# Side-chain swaps in an antibody Fv against a prepilin-type H-X9-DG protein

The surface that this antibody Fv covers on the prepilin-type processing-associated H-X9-DG protein of Nitrobacteraceae comprises an N-terminal loop, several strands with their adjoining loops, and short helical stretches. Structures and binding outcomes alike are computed here, not measured.

Target sequence: MSALMTKPVAAPTAIAVSEHLDRLELTMEGQRLELSAGRLRAACKCAHCLRARIDGVFPAQFDGIAITTVAPIGGYAVNIGFSDGHVRGIYPWAYLLQLSAA

Starting Fv: VH: QVQLVESGGGVVRPGRSLRLSCAASGFTSDEYVDNWVRQAPGKGLEWVAYIIPGFGYTYYRDSVKGRFTISRDDSKNTLYLQMNSLRTEDTAVYYCARQEFDFDGTRPYNNGMDVWGLGTTVTVSS VL: DIVMTQSPLSLSVTPGEPASISCRSSQSLGNQFISASLDWYLQKPGHSPQLLIYLGSKRASGVPDRFSGSGSGTEYTLKISRVEAEDVGVYYCMQNFEPLPTFGQGTKLEIK

Predicted complex (target, then binder):
Amino acid sequence: MSALMTKPVAAPTAIAVSEHLDRLELTMEGQRLELSAGRLRAACKCAHCLRARIDGVFPAQFDGIAITTVAPIGGYAVNIGFSDGHVRGIYPWAYLLQLSAA
Amino acid sequence: QVQLVESGGGVVRPGRSLRLSCAASGFTSDEYVDNWVRQAPGKGLEWVAYIIPGFGYTYYRDSVKGRFTISRDDSKNTLYLQMNSLRTEDTAVYYCARQEFDFDGTRPYNNGMDVWGLGTTVTVSS
Amino acid sequence: DIVMTQSPLSLSVTPGEPASISCRSSQSLGNQFISASLDWYLQKPGHSPQLLIYLGSKRASGVPDRFSGSGSGTEYTLKISRVEAEDVGVYYCMQNFEPLPTFGQGTKLEIK
């Protein structure tokens, strides 16, 4: 059985960028969560970031990174833009929960 | 622009299986979400499943969970729907549809299914 | 499990006259941080569906400006300022706010 069904995760009831733009604050499935901008940027799985990892040029860390935009993508994800000009980041709700538990 | 072409529909008896394919060609965004949507004869549209590429996350409507499996082969740029234990109520035209994010960067996202295939017909009858 | 209810289910319109189609959701399709995720689709006779409106009010590329969407919360409206013969078909709203999208029942538009 190779196919894995992903459990549906409801959209956040609250989502905000912290005052200094360095954290994403969420309320998801009744839990308050925080994820740093640097961690979110380093966790990006867009095609460009995957290519950069393959090419060995993906940065080890993202110092001073800020969140510049947050926009929902349907009922399953959010797009997050960053102060380094990277705007392709797609973050499924299930992925945000995964990142917060680690 | 990307074009989507479904295939694999047919007439089968209840309890049998079919595998639908949706081949993508042309220019496509690097970031997208693929869906299957169906339409029973004379009825409205019904969402069936979607898959988020890169993550492999799959989501299904309740009536098809455990019977249908959505998947992708990225080397062939092809979306699949494996349909097992087919029932007469699965009779429909099946569309693949893609939500593309704006490739030229004028928008950070697209929340609509802006690319649709022509559909492939599945008939499940005794 | 958001139920989408369209009204009317059918309408017959004289060419050049306006048309209005309503879509009501069983719960809000947005909150103060997440924009409403409500699409409108048109399926012309014998064709695949096509996107008209996304995020409640934004027109998809190539859609004539006689189509407009509005609404928030649980109430959404698609308006056609002047109906043309090519607008015949079935109109569907769809919520994409919860992870499992759902469509309305459809509204058939015919020309008198």
């Amino acid at each position: 059985m190779s196919a894995l069904m992903t459990k549906p995760v409801a959209a956040p009831t609250a989502i905000a960028v912290s005052e200094h733009l360095d954290r994403l604050e969420l309320t998801m499935e009744g839990q308050r969560l925080e994820l740093s901008a640097g961690r979110l940027r380093a966790a990006c799985k867009c095609a460009h970031c995957l290519r950069a990892r393959i090419d060995g040029v993906f940065p080890a860390q993202f110092d001073g990174i800020a969140i510049t935009t947050v926009a929902p993508i349907g009922g399953y994800a959010v797009n997050i833009g960053f102060s380094d000009g990277h705007v392709r980041g797609i973050y499924p709700w299930a992925y945000l929960l995964q990142l917060s538990a680690a | 622009q990307v074009q989507l072409v479904e295939s694999g529909g047919g007439v089968v008896r209840p309890g049998r299986s079919l595998r639908l394919s949706c081949a993508a060609s042309g220019f496509t965004s690097d970031e997208y979400v693929d869906n299957w949507v169906r339409q029973a004869p004379g009825k409205g549209l019904e969402w069936v499943a979607y898959i988020i590429p890169g993550f492999g996350y799959t989501y299904y409507r309740d009536s098809v969970k455990g019977r249908f499996t959505i998947s992708r082969d990225d080397s062939k740029n092809t979306l699949y729907l494996q349909m097992n234990s087919l029932r007469t109520e699965d009779t429909a035209v099946y569309y693949c549809a893609r939500q593309e994010f704006d490739f030229d960067g004028t928008r950070p996202y697209n929340n609509g299914m802006d690319v649709w295939g022509l559909g492939t017909t599945v008939t499940v009858s005794s | 499990d958001i139920v989408m209810t369209q009204s009317p289910l059918s309408l017959s319109v004289t060419p050049g006259e306006p048309a209005s189609i309503s879509c009501r959701s069983s719960q809000s399709l947005g909150n103060q941080f997440i924009s409403a995720s409500l699409d409108w689709y048109l399926q012309k006779p014998g064709h695949s569906p096509q996107l008209l409106i996304y995020l409640g009010s934004k027109r998809a590329s190539g859609v004539p400006d006689r189509f407009s969407g509005s609404g928030s919360g649980t109430e959404y409206t698609l308006k056609i300022s002047r109906v043309e013969a090519e607008d015949v078909g079935v109109y569907y709203c769809m919520q994409n706010f919860e992870p499992l999208p759902t469509f309305g029942q459809g509204t058939k538009l015919e020309i008198k």

Binder residues carry H: for the heavy chain or L: for the light chain, target residues have no prefix, and numbering is sequential along each chain. Each round modifies the reference, the best design so far, and is judged against it.

## Round 1: Y to H at position H:59

As a result of swapping Y to H at position H:59, predicted affinity is neither clearly gained nor lost. In CDR-H2, histidine keeps tyrosine's contact with P8 but gives up T6, and the backbone of H:T58 stops hydrogen bonding to T6. A smaller ring against the proline appears sufficient, but the reference is unchanged.

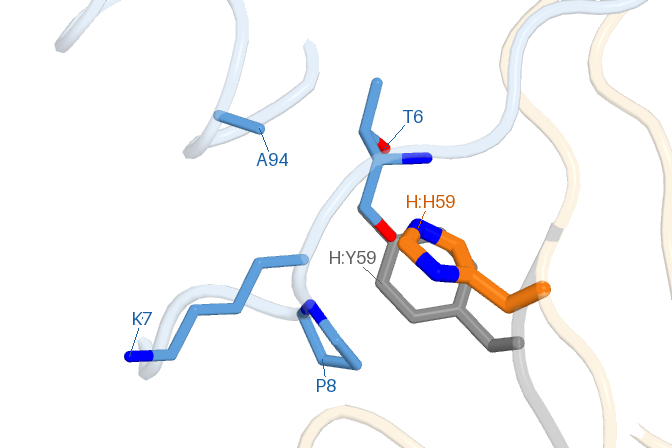
Y to H at position H:59, with the old side chain gray, the new one orange, and target residues T6, K7, P8 and A94 blue. Only one of the repeated predictions is pictured each time, with dashes for its possible hydrogen bonds; the discussion ignores those that don't recur across predictions.

## Round 2: Q to E at position H:99, D to E at position H:104

With glutamate at both CDR-H3 positions, predicted affinity improves over the reference. H:E99 hydrogen bonds to Y76 as glutamine does, while H:E104 forms a salt bridge with R88 where aspartate has no steady contact. The extra methylene plausibly brings the charge within reach, although neither swap is tested alone. Both are carried forward.

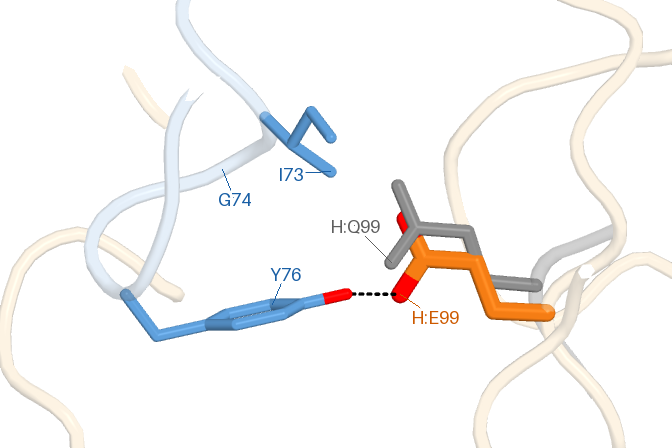
Q to E at position H:99, beside target I73, G74 and Y76.

## Round 3: T to Q at position H:58

Put simply, glutamine at H:58 is predicted to make the binder stick about as before. The hydrogen bond to the backbone of target L4 disappears, but this CDR-H2 residue still bonds to T6 through its main chain, which may explain the tolerance. The reference keeps threonine.

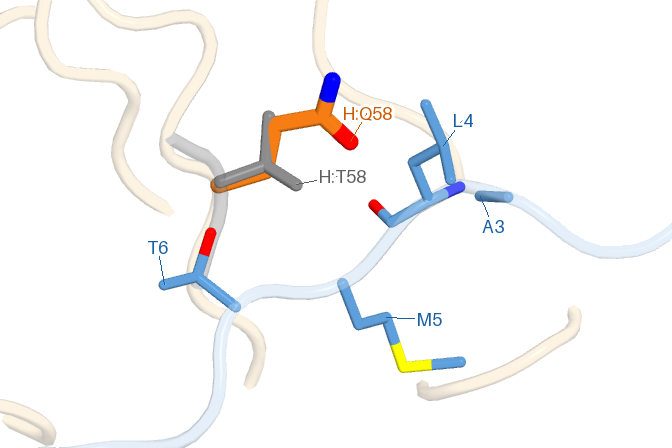
T to Q at position H:58, beside target L4, M5 and T6.

## Round 4: I to L at position H:52, S to Y at position L:37

As a result of these two swaps, predicted affinity falls. H:L52 meets Y76 and P92 just as isoleucine does. In CDR-L1, tyrosine lies against G74 and G75, where serine only grazes G74, and L:N31 loses its hydrogen bond to the P12 backbone. The added bulk may displace that loop, though leucine's different branching could also matter. Neither swap is kept.

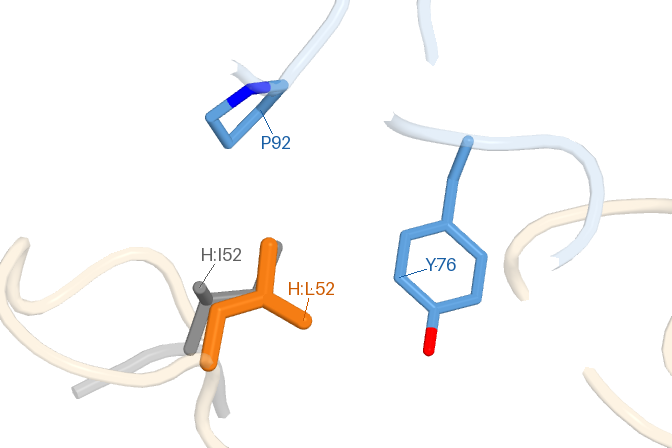
I to L at position H:52, beside target Y76 and P92.

## Round 5: Y to N at position H:57, F to V at position H:101

With asparagine at H:57 and valine at H:101, modelled affinity is diminished versus the reference. H:Y57 in CDR-H2 rests against T6, P92, A94 and Y95 and hydrogen bonds to Q98, whereas asparagine merely brushes P92 and A94. In CDR-H3, valine retains I90 but loses I73. Both swaps remove nonpolar contact, a likely cost, and both are discarded.

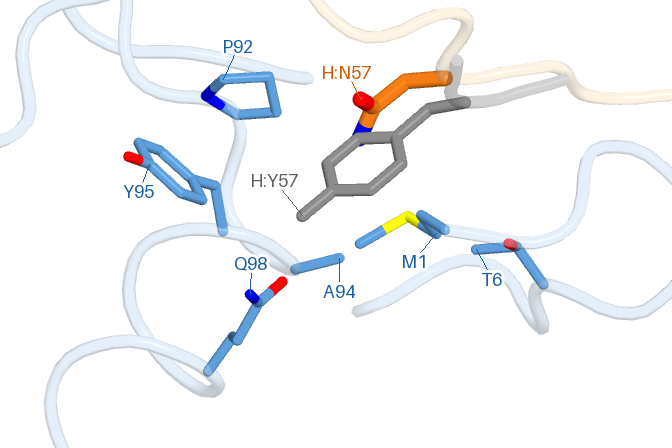
Y to N at position H:57, near target T6, P92, A94, Y95 and Q98.

## Round 6: G to D at position H:54

Put simply, aspartate at H:54 makes the binder stick more tightly in the prediction. Glycine at this CDR-H2 site skims K45, and aspartate only skims K45 and C46. Meanwhile H:D30 loses a hydrogen bond to target H48, and H:I52 leaves P92. The contacts do not explain the gain, though attraction between carboxylate and lysine may contribute. The swap enters the reference.

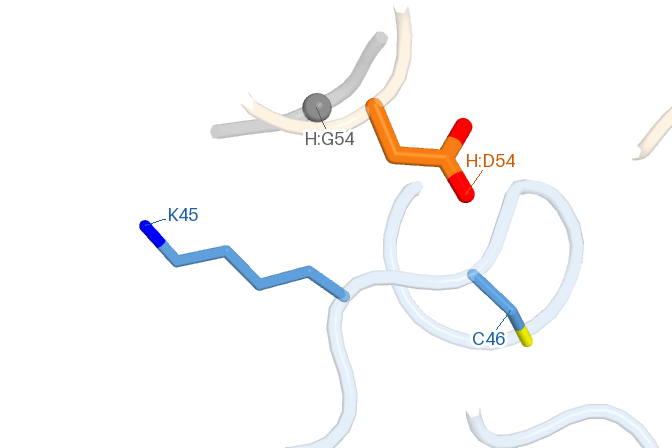
G to D at position H:54, beside target K45 and C46.

## Round 7: F to W at position H:55

As a result of placing tryptophan at H:55, predicted affinity drops. Either ring at this CDR-H2 position contacts K45, I90, P92 and Y95, and H:I52 even regains P92, so the contacts offer no clear cause. The larger indole may fit the site less comfortably. Phenylalanine stays.

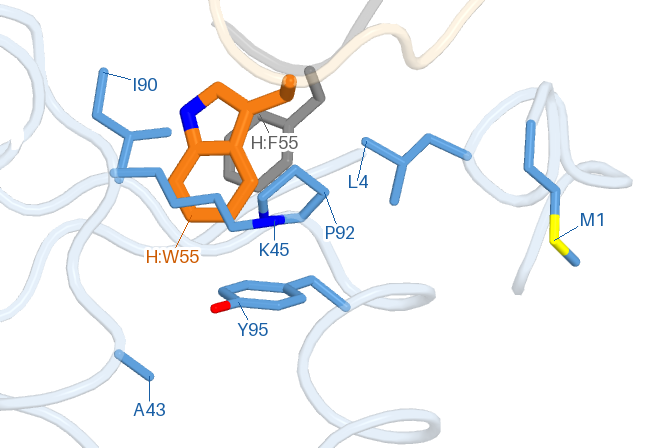
F to W at position H:55, among target K45, I90, P92 and Y95.

## Round 8: D to F at position H:54, Y to Q at position H:57

With this pair of CDR-H2 swaps, computed affinity is greatly diminished versus the reference. H:F54 reaches target L50 but removes the negative charge near K45. H:Q57 keeps P92 and loses T6, as does H:Y59 lose its hold on T6. Losing both the acid and the tyrosine ring may outweigh the new contact, but their shares cannot be separated. Neither swap is retained.

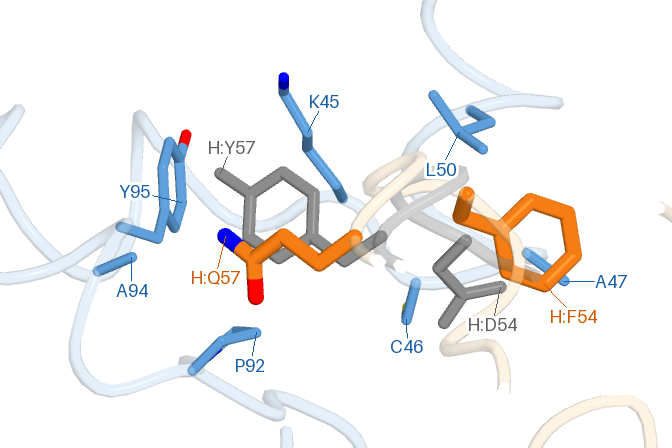
D to F at position H:54 and Y to Q at position H:57, near target K45, C46, L50 and P92.

## Round 9: F to W at position H:55, N to H at position H:110

Put simply, these swaps are predicted to make the binder stick far less tightly. Tryptophan again keeps phenylalanine's partners, while histidine in CDR-H3 holds I73 but loses asparagine's contact with G74. Since tryptophan alone costs less against the same reference, histidine appears to add to the penalty, perhaps because its ring fits poorly beside the glycine. The reference stands.

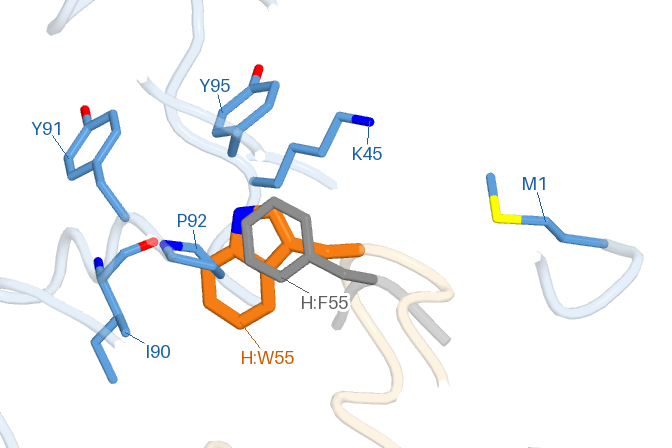
F to W at position H:55, among target K45, I90, Y91, P92 and Y95.

## Round 10: Y to M at position H:59, F to D at position H:103

As a result of introducing methionine at H:59 and aspartate at H:103, much predicted affinity is lost. H:F103 in CDR-H3 spreads across N79, V87, R88 and I90, whereas aspartate offers only a salt bridge to R88. Methionine keeps P8 and loses T6, like the tolerated histidine of round 1. This points toward the missing phenylalanine without isolating it. Both swaps are dropped.

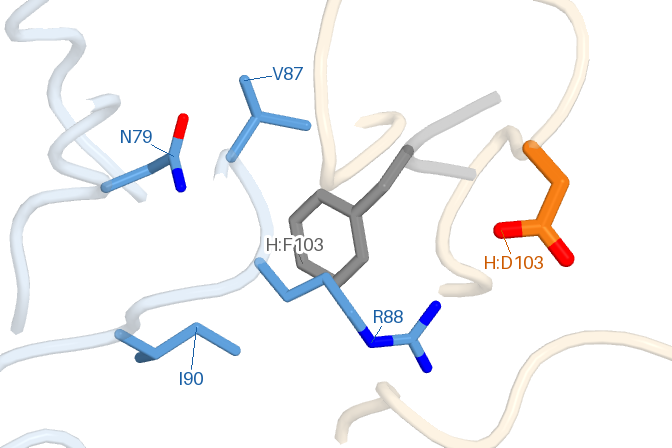
F to D at position H:103, facing target N79, V87, R88 and I90.

## Round 11: Y to I at position H:57, P to V at position H:108

With isoleucine at H:57 and valine at H:108, predicted affinity improves over the reference. H:I57 keeps P92 and exchanges T6 for A94. In CDR-H3, proline scarcely reaches A71, but valine settles against I73, N79 and I90, and its backbone hydrogen bonds to N79. Replacing proline frees a backbone amide and may let the loop sit closer. The gain belongs to the pair, and both are carried forward.

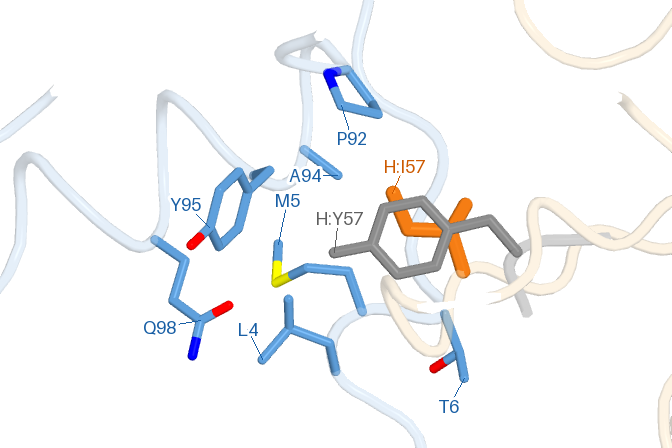
Y to I at position H:57, near target T6, P92, A94 and Y95.

## Round 12: D to W at position H:30, F to W at position L:33

Put simply, the two tryptophans are expected to loosen binding. H:W30 in CDR-H1 touches A47, as aspartate does. In CDR-L1, L:F33 nestles among I15, V70, A71, P72 and V78, whereas tryptophan lies along T13, A14 and I15 and hydrogen bonds to the I15 backbone. H:R107 and H:N110 also lose hydrogen bonds to the target backbone. The new bond may not repay leaving most of that hydrophobic patch. Neither swap is kept.

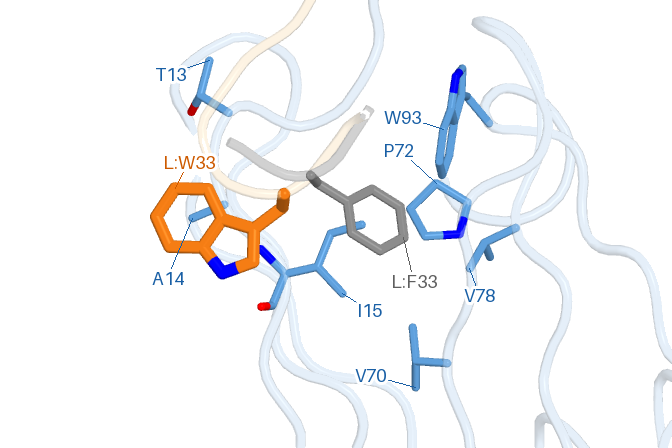
F to W at position L:33, near target T13, A14, I15, V70, P72 and V78.

## Round 13: F to Y at position H:55, F to L at position L:33

As a result of replacing these phenylalanines with tyrosine and leucine, predicted affinity falls steeply. H:Y55 keeps K45, P92 and Y95, adds I90 and hydrogen bonds to its backbone. L:L33 reaches P12 and I15 but abandons V70, A71, P72 and V78. The vacated patch, the cost of burying a hydroxyl, or both could be responsible. The reference is unchanged.

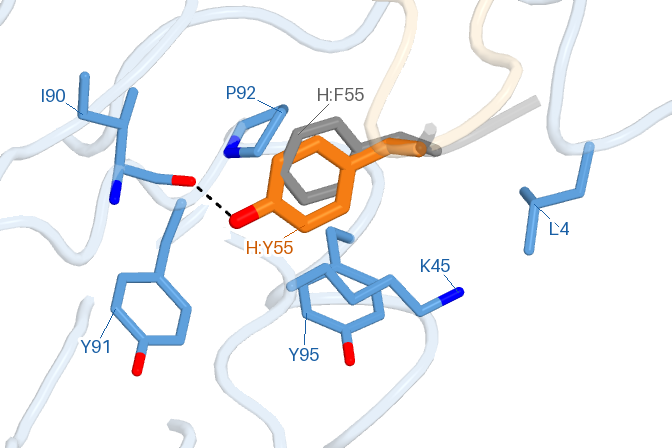
F to Y at position H:55, among target K45, I90, P92 and Y95.

## Round 14: V to T at position H:33

With threonine at H:33 in CDR-H1, modelled affinity is sharply diminished versus the reference. Valine's nonpolar contact with Y76 becomes a hydrogen bond, while H:Y50 loses its contact with Y76 and L:N96 its hydrogen bond to it. Because the two side chains are similar in size, the added polarity probably upsets the arrangement around this tyrosine. Valine stays.

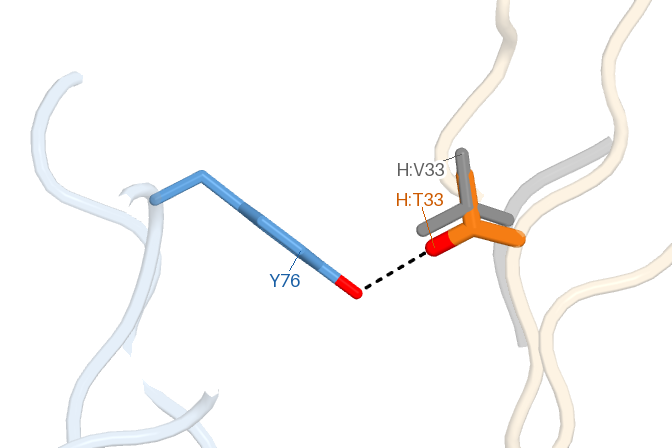
V to T at position H:33, beside target Y76.

## Round 15: V to L at position H:108, I to S at position L:34

Put simply, these swaps make the binder stick less tightly in the prediction. H:L108 preserves the interactions with N79 and I90 but loses I73. In CDR-L1, serine has no steady partner where isoleucine leans on W93. Either lost hydrophobic contact could account for the decline, which occurs despite a new salt bridge between H:E31 and R88. Neither swap is adopted.

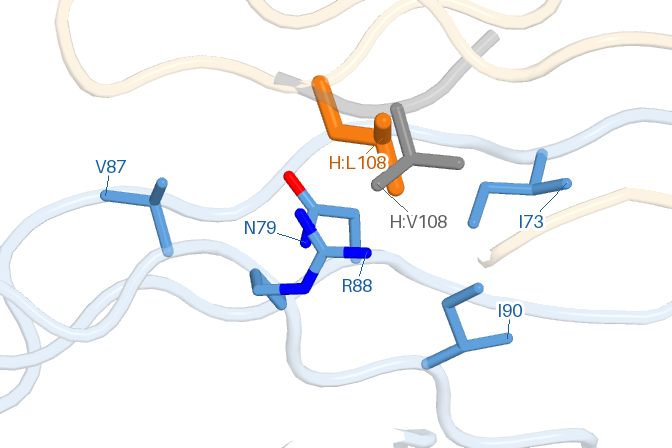
V to L at position H:108, near target I73, N79 and I90.

## The resulting design and what the target favors

The best design is the reference from round 11, predicted to bind far better than the starting Fv. It carries H:D54, H:I57, H:E99, H:E104 and H:V108, with the light chain unchanged.

Final Fv: VH: QVQLVESGGGVVRPGRSLRLSCAASGFTSDEYVDNWVRQAPGKGLEWVAYIIPDFGITYYRDSVKGRFTISRDDSKNTLYLQMNSLRTEDTAVYYCAREEFDFEGTRVYNNGMDVWGLGTTVTVSS VL: DIVMTQSPLSLSVTPGEPASISCRSSQSLGNQFISASLDWYLQKPGHSPQLLIYLGSKRASGVPDRFSGSGSGTEYTLKISRVEAEDVGVYYCMQNFEPLPTFGQGTKLEIK

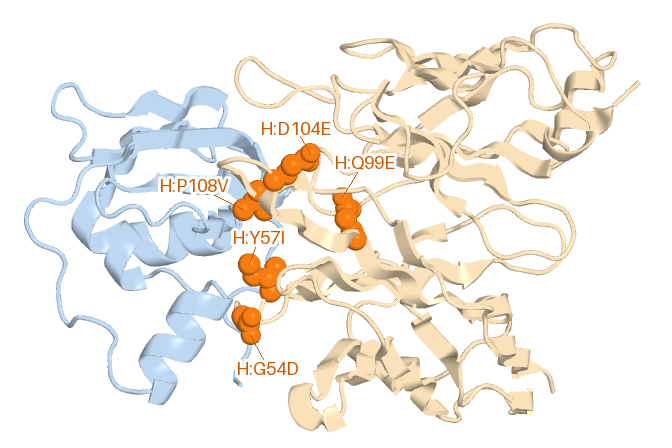
The whole final complex, with the target pale blue, the binder pale orange, and side chains that differ from the start as orange spheres.

The predictions favor closely fitted nonpolar side chains across this interface. Single swaps support valine at H:33 against Y76, and phenylalanine at H:55 against K45, P92 and Y95. Paired swaps suggest, less directly, phenylalanine at L:33 on the patch around V70 and P72, phenylalanine at H:103 over V87 and R88, and an aromatic ring at H:101. They also point to branched aliphatic residues at H:57, H:108 and L:34, facing P92, I73 and W93 respectively.

Among polar positions, the predictions favor aspartate at H:54 near K45, asparagine at H:110 beside G74, and glutamates at H:99 and H:104 as a pair, although the H:E104 salt bridge is not among the final contacts. H:58 tolerates glutamine and H:59 histidine. The computed outcomes argue against enlarging the ring at H:55, placing a hydroxyl at H:33, or giving up broad hydrophobic contact for a new hydrogen bond or salt bridge.